The starting design was a nanobody modelled against a bacterial KTSC domain-containing protein.

Target sequence: MARQPVHSHALAAIGYSKRLHALEVEFISGAIYRYSNVPPQVYRDFLSAASKAQFYDANVRGHFPSVHVKPPRT

Starting nanobody: QLQLVESGGGLVQAGGSMRLSCAASGSTDIGWAGWHRQAPGKQRELVAAISGKYTLYDDSVKGRFTISRDNTKNTVYLQMNSLKVEDTAVYYCARLDRANGRNFYWGQGTQVTVSS

Predicted starting complex, target first:
Amino acid sequence: MARQPVHSHALAAIGYSKRLHALEVEFISGAIYRYSNVPPQVYRDFLSAASKAQFYDANVRGHFPSVHVKPPRT
Amino acid sequence: QLQLVESGGGLVQAGGSMRLSCAASGSTDIGWAGWHRQAPGKQRELVAAISGKYTLYDDSVKGRFTISRDNTKNTVYLQMNSLKVEDTAVYYCARLDRANGRNFYWGQGTQVTVSS
């Protein structure tokens, strides 16, 4: 899944697949989470949010099924 | 510890309507909730989901099905209108554990049968 860079202290990039309804969030640490069953509107609102970190915490983390795709780098 | 109980299924004629309910017991607030279905010989597939103000529908049910919730009853609903024979399946309620976002809780399933 292609991810685009974002400006944030915590998040490095986000990506979305309309076909899979899947959202990927890449952290500065190198960790990657994939969220399933995500409406496209969540991604659009995420991209336009003034604070990506605040949007993630309020609307994404713990709000959709997720898998840990890649652990953080040591 | 979360228990999900689906109700409202049964037999209905094509073109008819039916409302499924998914009541959660326990101390968990309604967060992400979804309805999945599994027709004979097919894989379980997402039908509709709700989290906060956001909803998601499978293309096959858009405009016919509506997911909603009542936080005071800790219950999620699926209103199914203009039912078709191909909507026949076992419908499962699912809920995400908000504490860590990794555990699904599944209901037992309720049969929906649409006759022509």

Residues are numbered sequentially along each chain, not by an antibody scheme. In CDR2, Y54 lay against the target's helical Q41, V42 and D45, L56 covered target H21, N37 and P39, and S51 met target H63 and F64. W32 of CDR1 and L96 and F104 of CDR3 gathered around the target's H63–P65 loop, while W32 and framework L46 touched target N37. All structures and outcomes here were computed, and none was checked by experiment. Each design was compared with its parent, the best design up to that point.

## Design 1: T55->V

T55->V left predicted affinity essentially unchanged. Threonine and valine are similar in shape, and each only grazed target P39 from this CDR2 position, so the hydroxyl apparently mattered little. The parent was kept.

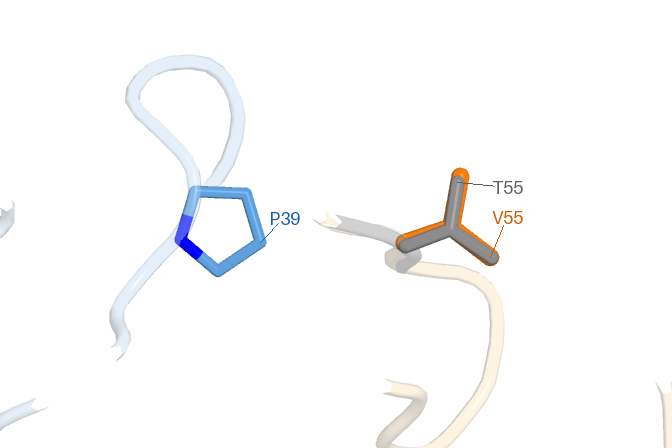
T55->V beside target P39, with the old side chain gray, the new one orange and the target blue. Dashes in these pictures mark polar contacts in a single prediction; the text counts only contacts that most of the models share.

## Design 2: Y54->Q + R98->L

The calculation strongly disfavored Y54->Q + R98->L. Y54 had packed along the target helix and hydrogen-bonded to its D45, whereas R98 in CDR3 had only brushed target G62. Losing the tyrosine was the likelier cause, but neither substitution was isolated, and the variant could not be placed reliably.

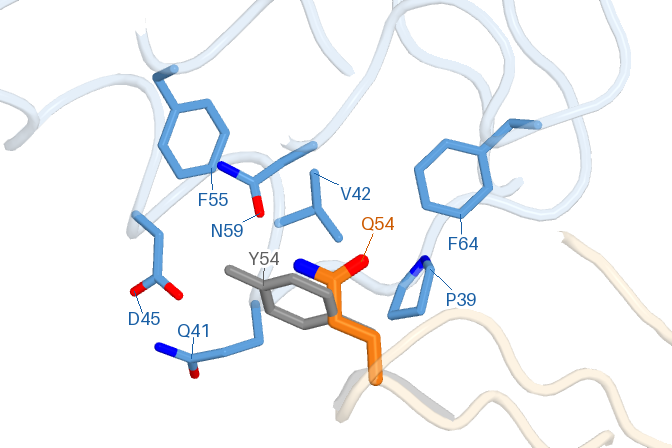
Y54->Q laid onto the parent's pose, near target Q41, V42 and D45.

## Design 3: L56->Q + R102->Q

L56->Q + R102->Q made no appreciable difference to predicted affinity and was not kept. Q56 lost leucine's contact with target P39 but hydrogen-bonded to target H21, and Q102 in CDR3 skimmed target S66–H68. Binder R98 and G101 gained hydrogen bonds to target H63 and S66, respectively, so polar gains may have offset lost packing.

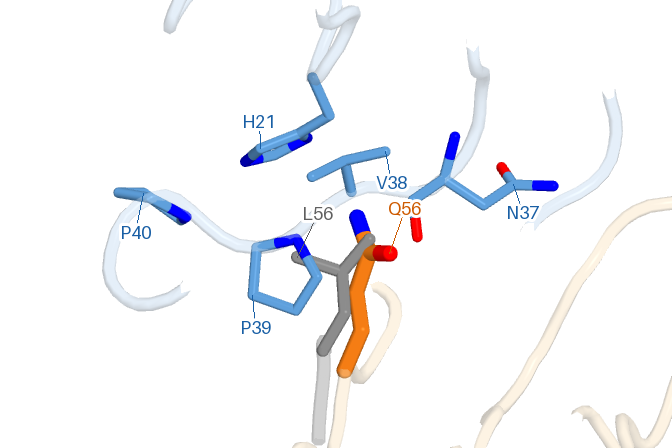
L56->Q among target H21, N37 and P39.

## Design 4: S51->N

Predicted affinity decreased with S51->N. The serine had hydrogen-bonded to the backbone of target H63 and rested against F64. The larger asparagine may not have fitted so near the main chain, though there was no dependable pose to confirm this.

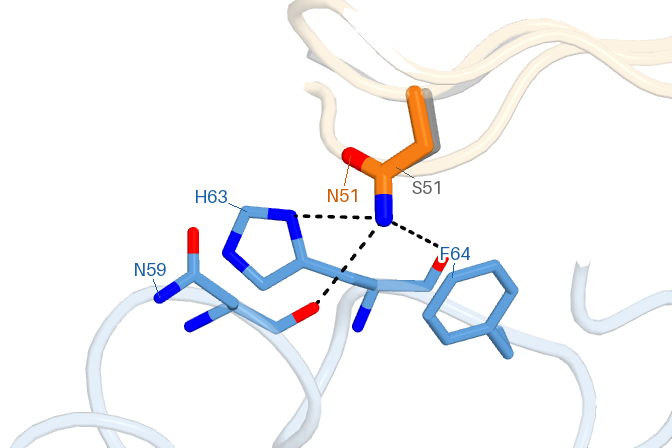
S51->N near target N59, H63 and F64.

## Design 5: W32->L + N103->Y

W32->L + N103->Y was favored by the calculation and became the parent. L32 still packed against target N37, F64 and P65, and its backbone now hydrogen-bonded to that of H63. Binder R98 also settled against H63, while binder S51 lost its bond there. A smaller residue at 32 may have let the backbones approach. Y103 in CDR3 made no lasting target contact, but an indirect contribution could not be excluded.

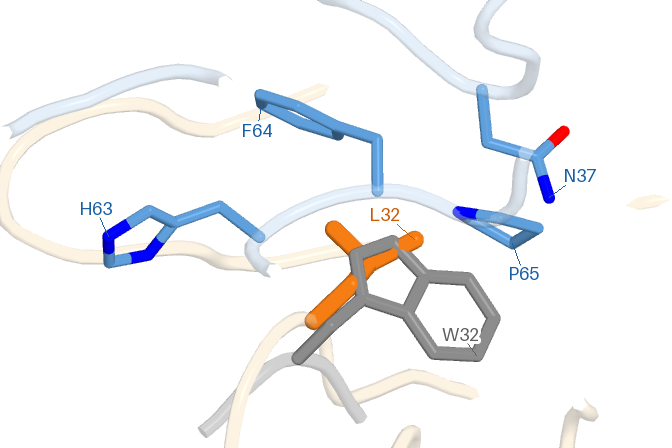
W32->L facing target N37, H63, F64 and P65.

## Design 6: L32->Q

With L32->Q, predicted affinity increased, and this design became the parent. Glutamine preserved the backbone bond to target H63 and added hydrogen bonds to the side chain and backbone of target N37. An amide can donate and accept hydrogen bonds, which probably suited N37 better than leucine's hydrocarbon. Binder S51 regained its bond to H63 and binder G101 bonded to target S66, although binder Y54 lost contact with target P39.

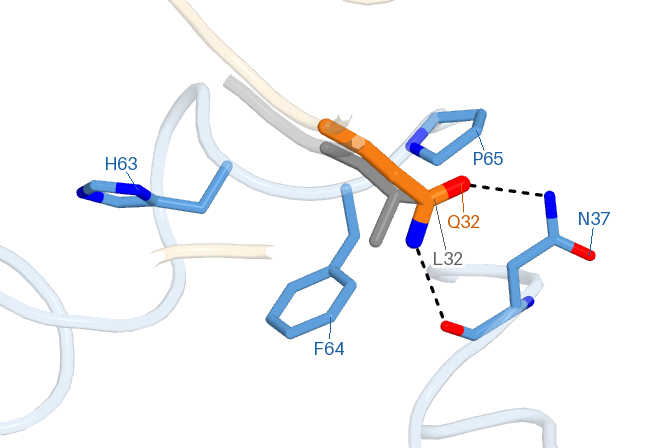
L32->Q facing target N37, H63, F64 and P65.

## Design 7: A33->Q

The calculation was indifferent to A33->Q, and the parent stayed. Neither side chain made a persistent target contact from this CDR1 position, despite lying next in sequence to Q32.

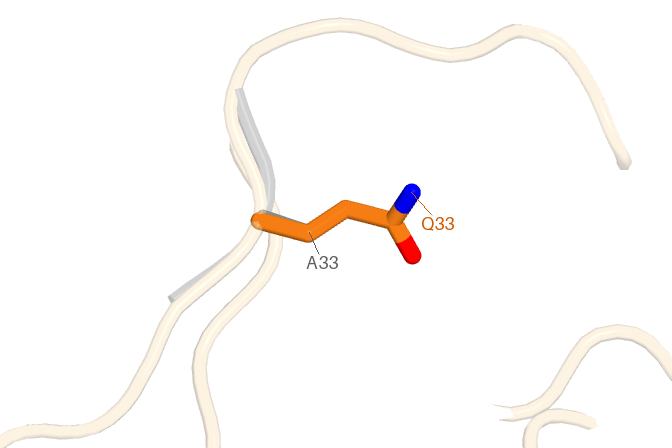
A33->Q, with no target residue close enough to draw.

## Design 8: L96->H + F104->S

L96->H + F104->S was expected to reduce affinity. H96 found hydrogen bonds to the backbone of target G62 and F64, but S104 lost phenylalanine's packing against target P65, which binder Y103 now touched. Binder R98 also let go of target H63. The new polar contacts apparently did not repay the combined losses.

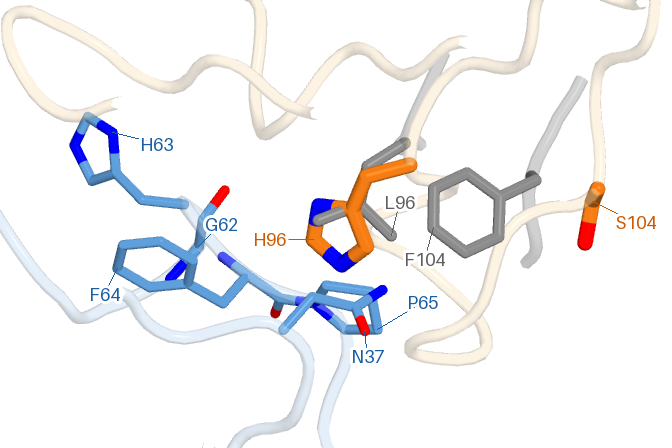
L96->H + F104->S around target G62, H63, F64 and P65.

## Design 9: L56->M

L56->M was disfavored by the calculation. Methionine touched target H21, N37 and P39 just as leucine had, so the contacts did not explain the result. Its more flexible, unbranched chain may have fitted less snugly.

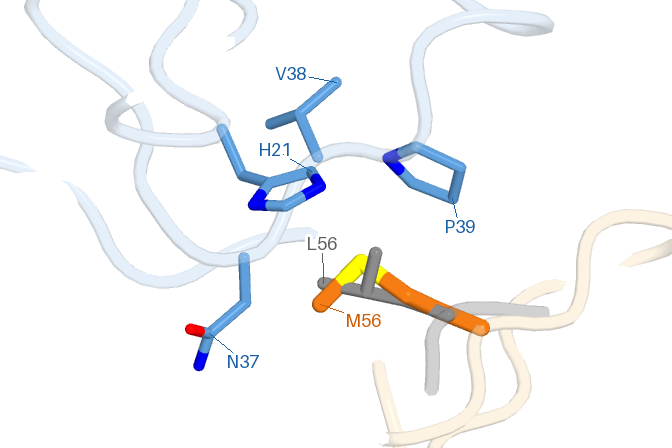
L56->M beside target H21, N37 and P39.

## Design 10: Y54->L + G101->A

Predicted affinity decreased sharply with Y54->L + G101->A, and no reliable pose emerged. Leucine lacks both tyrosine's ring and a hydroxyl to offer target D45. Alanine may also have disturbed the CDR3 backbone where G101 had bonded to target S66. The two effects could not be separated.

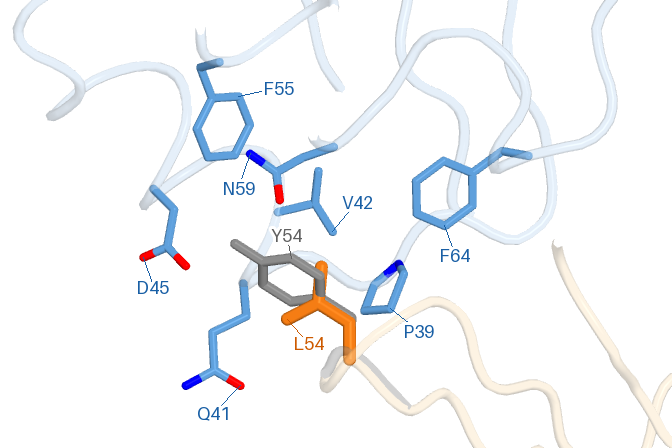
Y54->L laid onto the parent's pose, near target Q41, V42 and D45.

## Design 11: L56->H + R98->T

L56->H + R98->T was expected to reduce affinity greatly. H56 no longer covered target P39, and the short T98 retained target G62 but lost arginine's packing and hydrogen bond with H63. Binder Q32 also lost its bonds to target N37, suggesting that the disruption spread beyond the substituted positions.

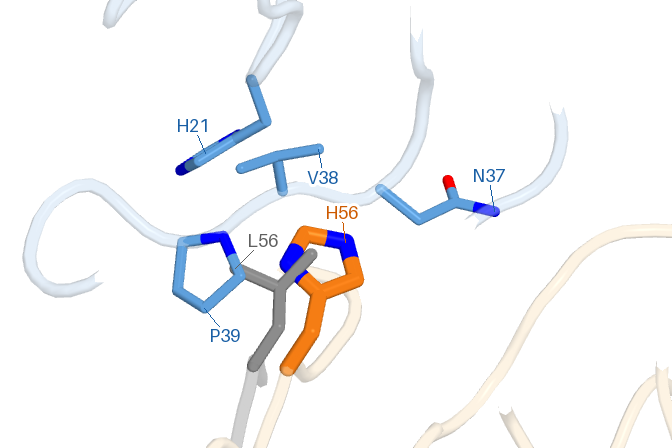
L56->H near target H21, N37 and P39.

## Design 12: Q32->W + F104->I

The calculation disfavored Q32->W + F104->I. Tryptophan packed against target N37, F64 and P65 without glutamine's hydrogen bonds, and binder G101 lost its backbone pairing with target S66. I104 still touched P65. This was consistent with a preference for an amide at 32, although isoleucine may have contributed.

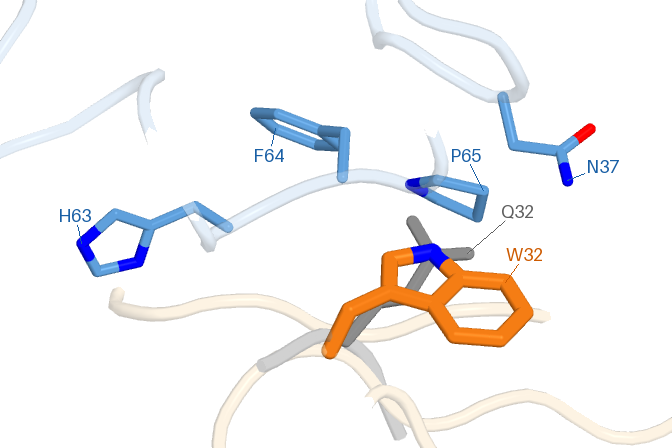
Q32->W facing target N37, F64 and P65.

## Design 13: T55->D + F104->M

T55->D + F104->M decreased predicted affinity. Like their predecessors, D55 grazed target P39 and M104 lay against target P65, so the local contacts offered no explanation. Further away, binder Q32 and G101 lost some of their hydrogen bonding to target N37 and S66, perhaps through a small shift in seating.

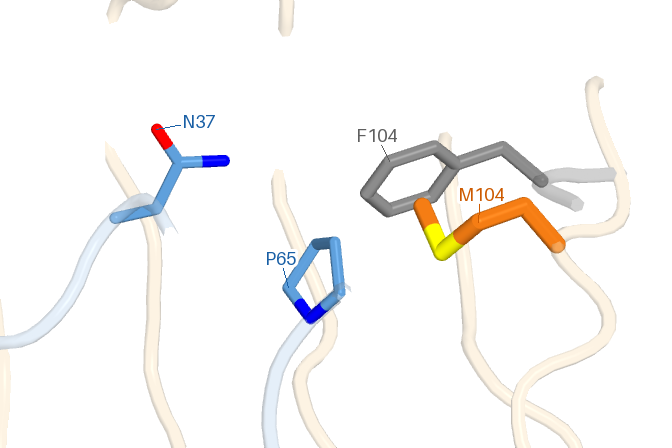
F104->M near target N37 and P65.

## Design 14: L56->E + R98->I

L56->E + R98->I was heavily disfavored by the calculation, which produced no trustworthy pose. Glutamate brought a charge where leucine had covered target H21, N37 and P39, and isoleucine's side chain could not replace arginine's hydrogen bond to target H63. Either could have been costly.

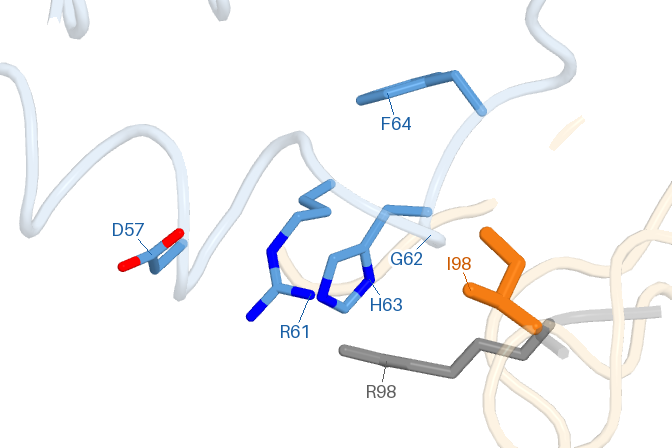
R98->I laid onto the parent's pose, near target R61, G62 and H63.

## Design 15: R102->S

Predicted affinity held about steady with R102->S, which was not kept. Both residues made only glancing contact with target S66, suggesting that neither length nor charge mattered much here. Added packing of binder S51 against target H63 and binder Y54 against target N59 brought no evident benefit.

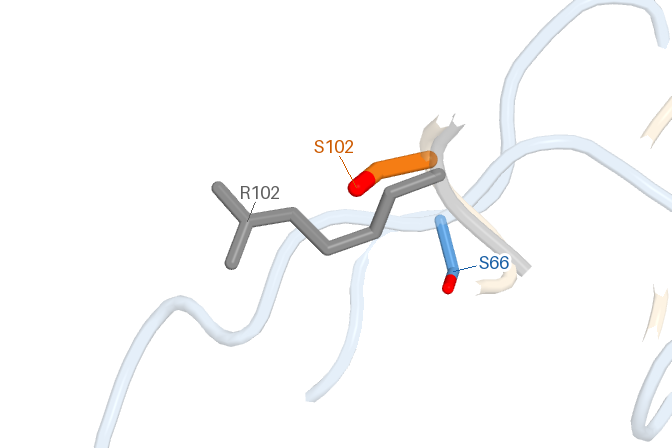
R102->S beside target S66.

## Design 16: L56->Q + L96->S

A large decrease in predicted affinity followed L56->Q + L96->S. Q56 retained only target P39, and S96 scarcely reached target P65, where leucine had spanned H63, F64 and P65. Q56 had been tolerated in design 3, which pointed toward the small serine as the cause, though both the parent and the accompanying substitution differed there.

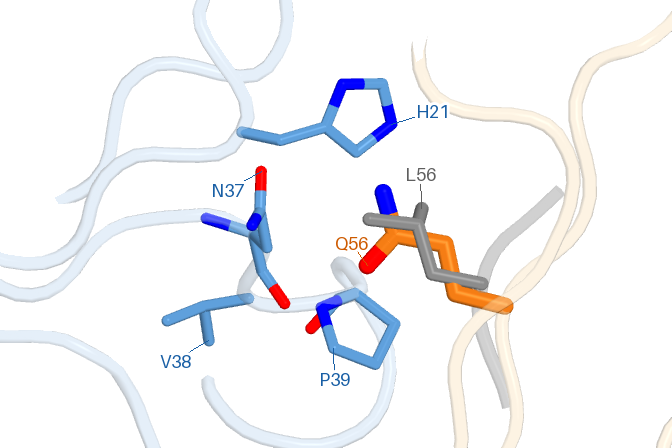
L56->Q near target H21, N37 and P39.

## Design 17: L96->Y

L96->Y was expected to reduce affinity substantially. Tyrosine kept target F64 and P65 but lost H63, and the hydrogen bonds between binder G101 and target S66 disappeared. The bulkier ring may have pushed CDR3 out of position.

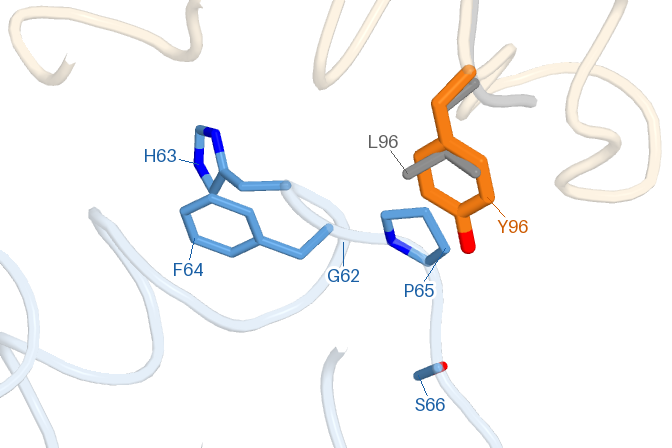
L96->Y beside target H63, F64, P65 and S66.

## Design 18: A33->Q + G101->P

A33->Q + G101->P was expected to enhance affinity, and both substitutions were carried forward. P101 preserved the backbone pairing with target S66 and added packing against G62. Binder R98 gained a bond to the backbone of target R61, and binder Y54 reached target N59. Q33 remained out of steady contact and had been neutral alone, so proline was the likely source of the gain, perhaps by stiffening CDR3 in a suitable shape.

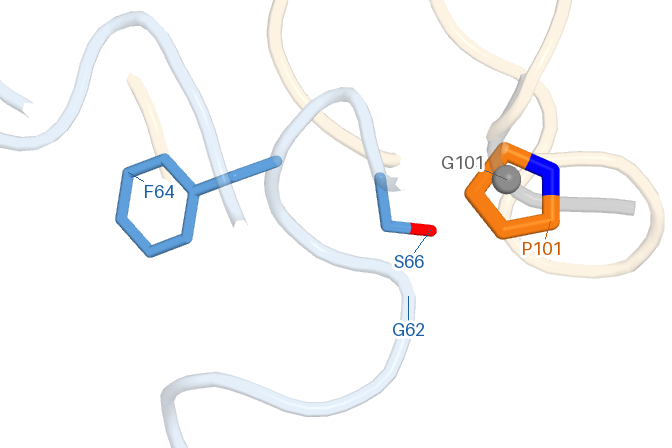
G101->P near target G62, F64 and S66.

## Design 19: L56->N + R98->Q

The calculation strongly disfavored L56->N + R98->Q. N56 hydrogen-bonded to target H21 and the N37 backbone instead of packing against those residues. Q98 bonded to the backbone of target G62 but gave up R61 and H63, and binder P101 lost contact with G62. New hydrogen bonds seemed a poor exchange for the lost packing.

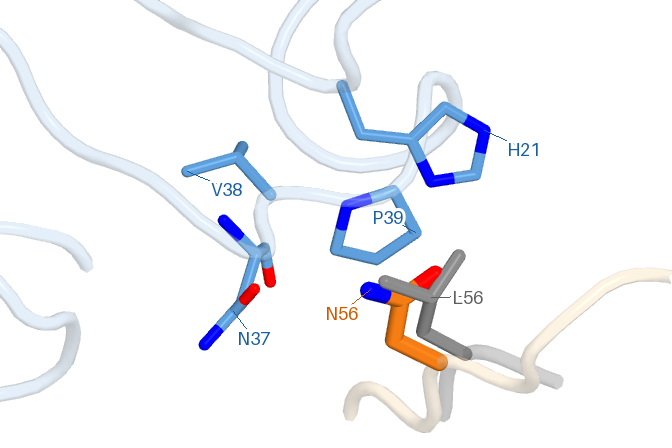
L56->N among target H21, N37 and P39.

## The best design and what the target wants

Design 18 was the best overall, with a confidently modelled interface and far higher predicted affinity than the start. It differed from the start by W32->Q + A33->Q + G101->P + N103->Y.

Final nanobody: QLQLVESGGGLVQAGGSMRLSCAASGSTDIGQQGWHRQAPGKQRELVAAISGKYTLYDDSVKGRFTISRDNTKNTVYLQMNSLKVEDTAVYYCARLDRANPRYFYWGQGTQVTVSS

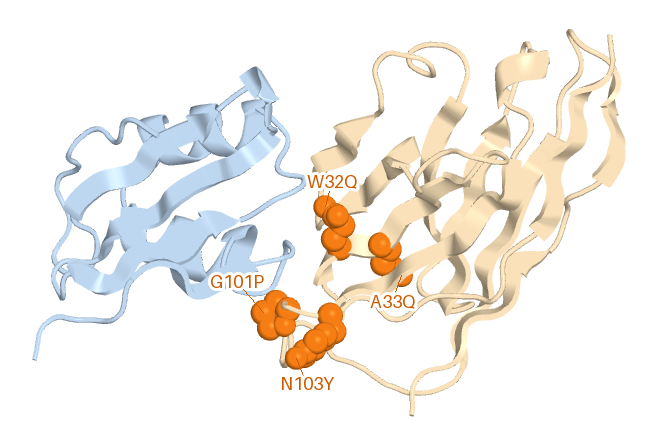
The final complex, with the target pale blue, the binder pale orange and side chains that differ from the start as orange spheres.

The predictions favored a binder that combined close packing with hydrogen bonds to the target's loop backbone. They preferred glutamine at binder position 32 to pair with target N37, a small serine at 51 beside target F64, and a medium-sized, nonpolar leucine at 96 against target F64 and P65. Proline at 101 appeared to suit target G62 and S66. Leucine at 56 was never bettered on target H21, N37 and P39, although glutamine was tolerated in one pairing.

The calculation also supported keeping the binder's aromatic, hydrogen-bonding Y54 on the target helix, its long R98 along target R61–H63, and its F104 ring on target P65, though these were only ever changed in paired substitutions. Binder positions 33, 55 and 102 tolerated the single substitutions tried. On this computed evidence, the changes to avoid were added bulk at 51 or 96, removal of the tyrosine at 54, and trading established packing at 56, 96 or 98 for polar contacts, even where new hydrogen bonds formed.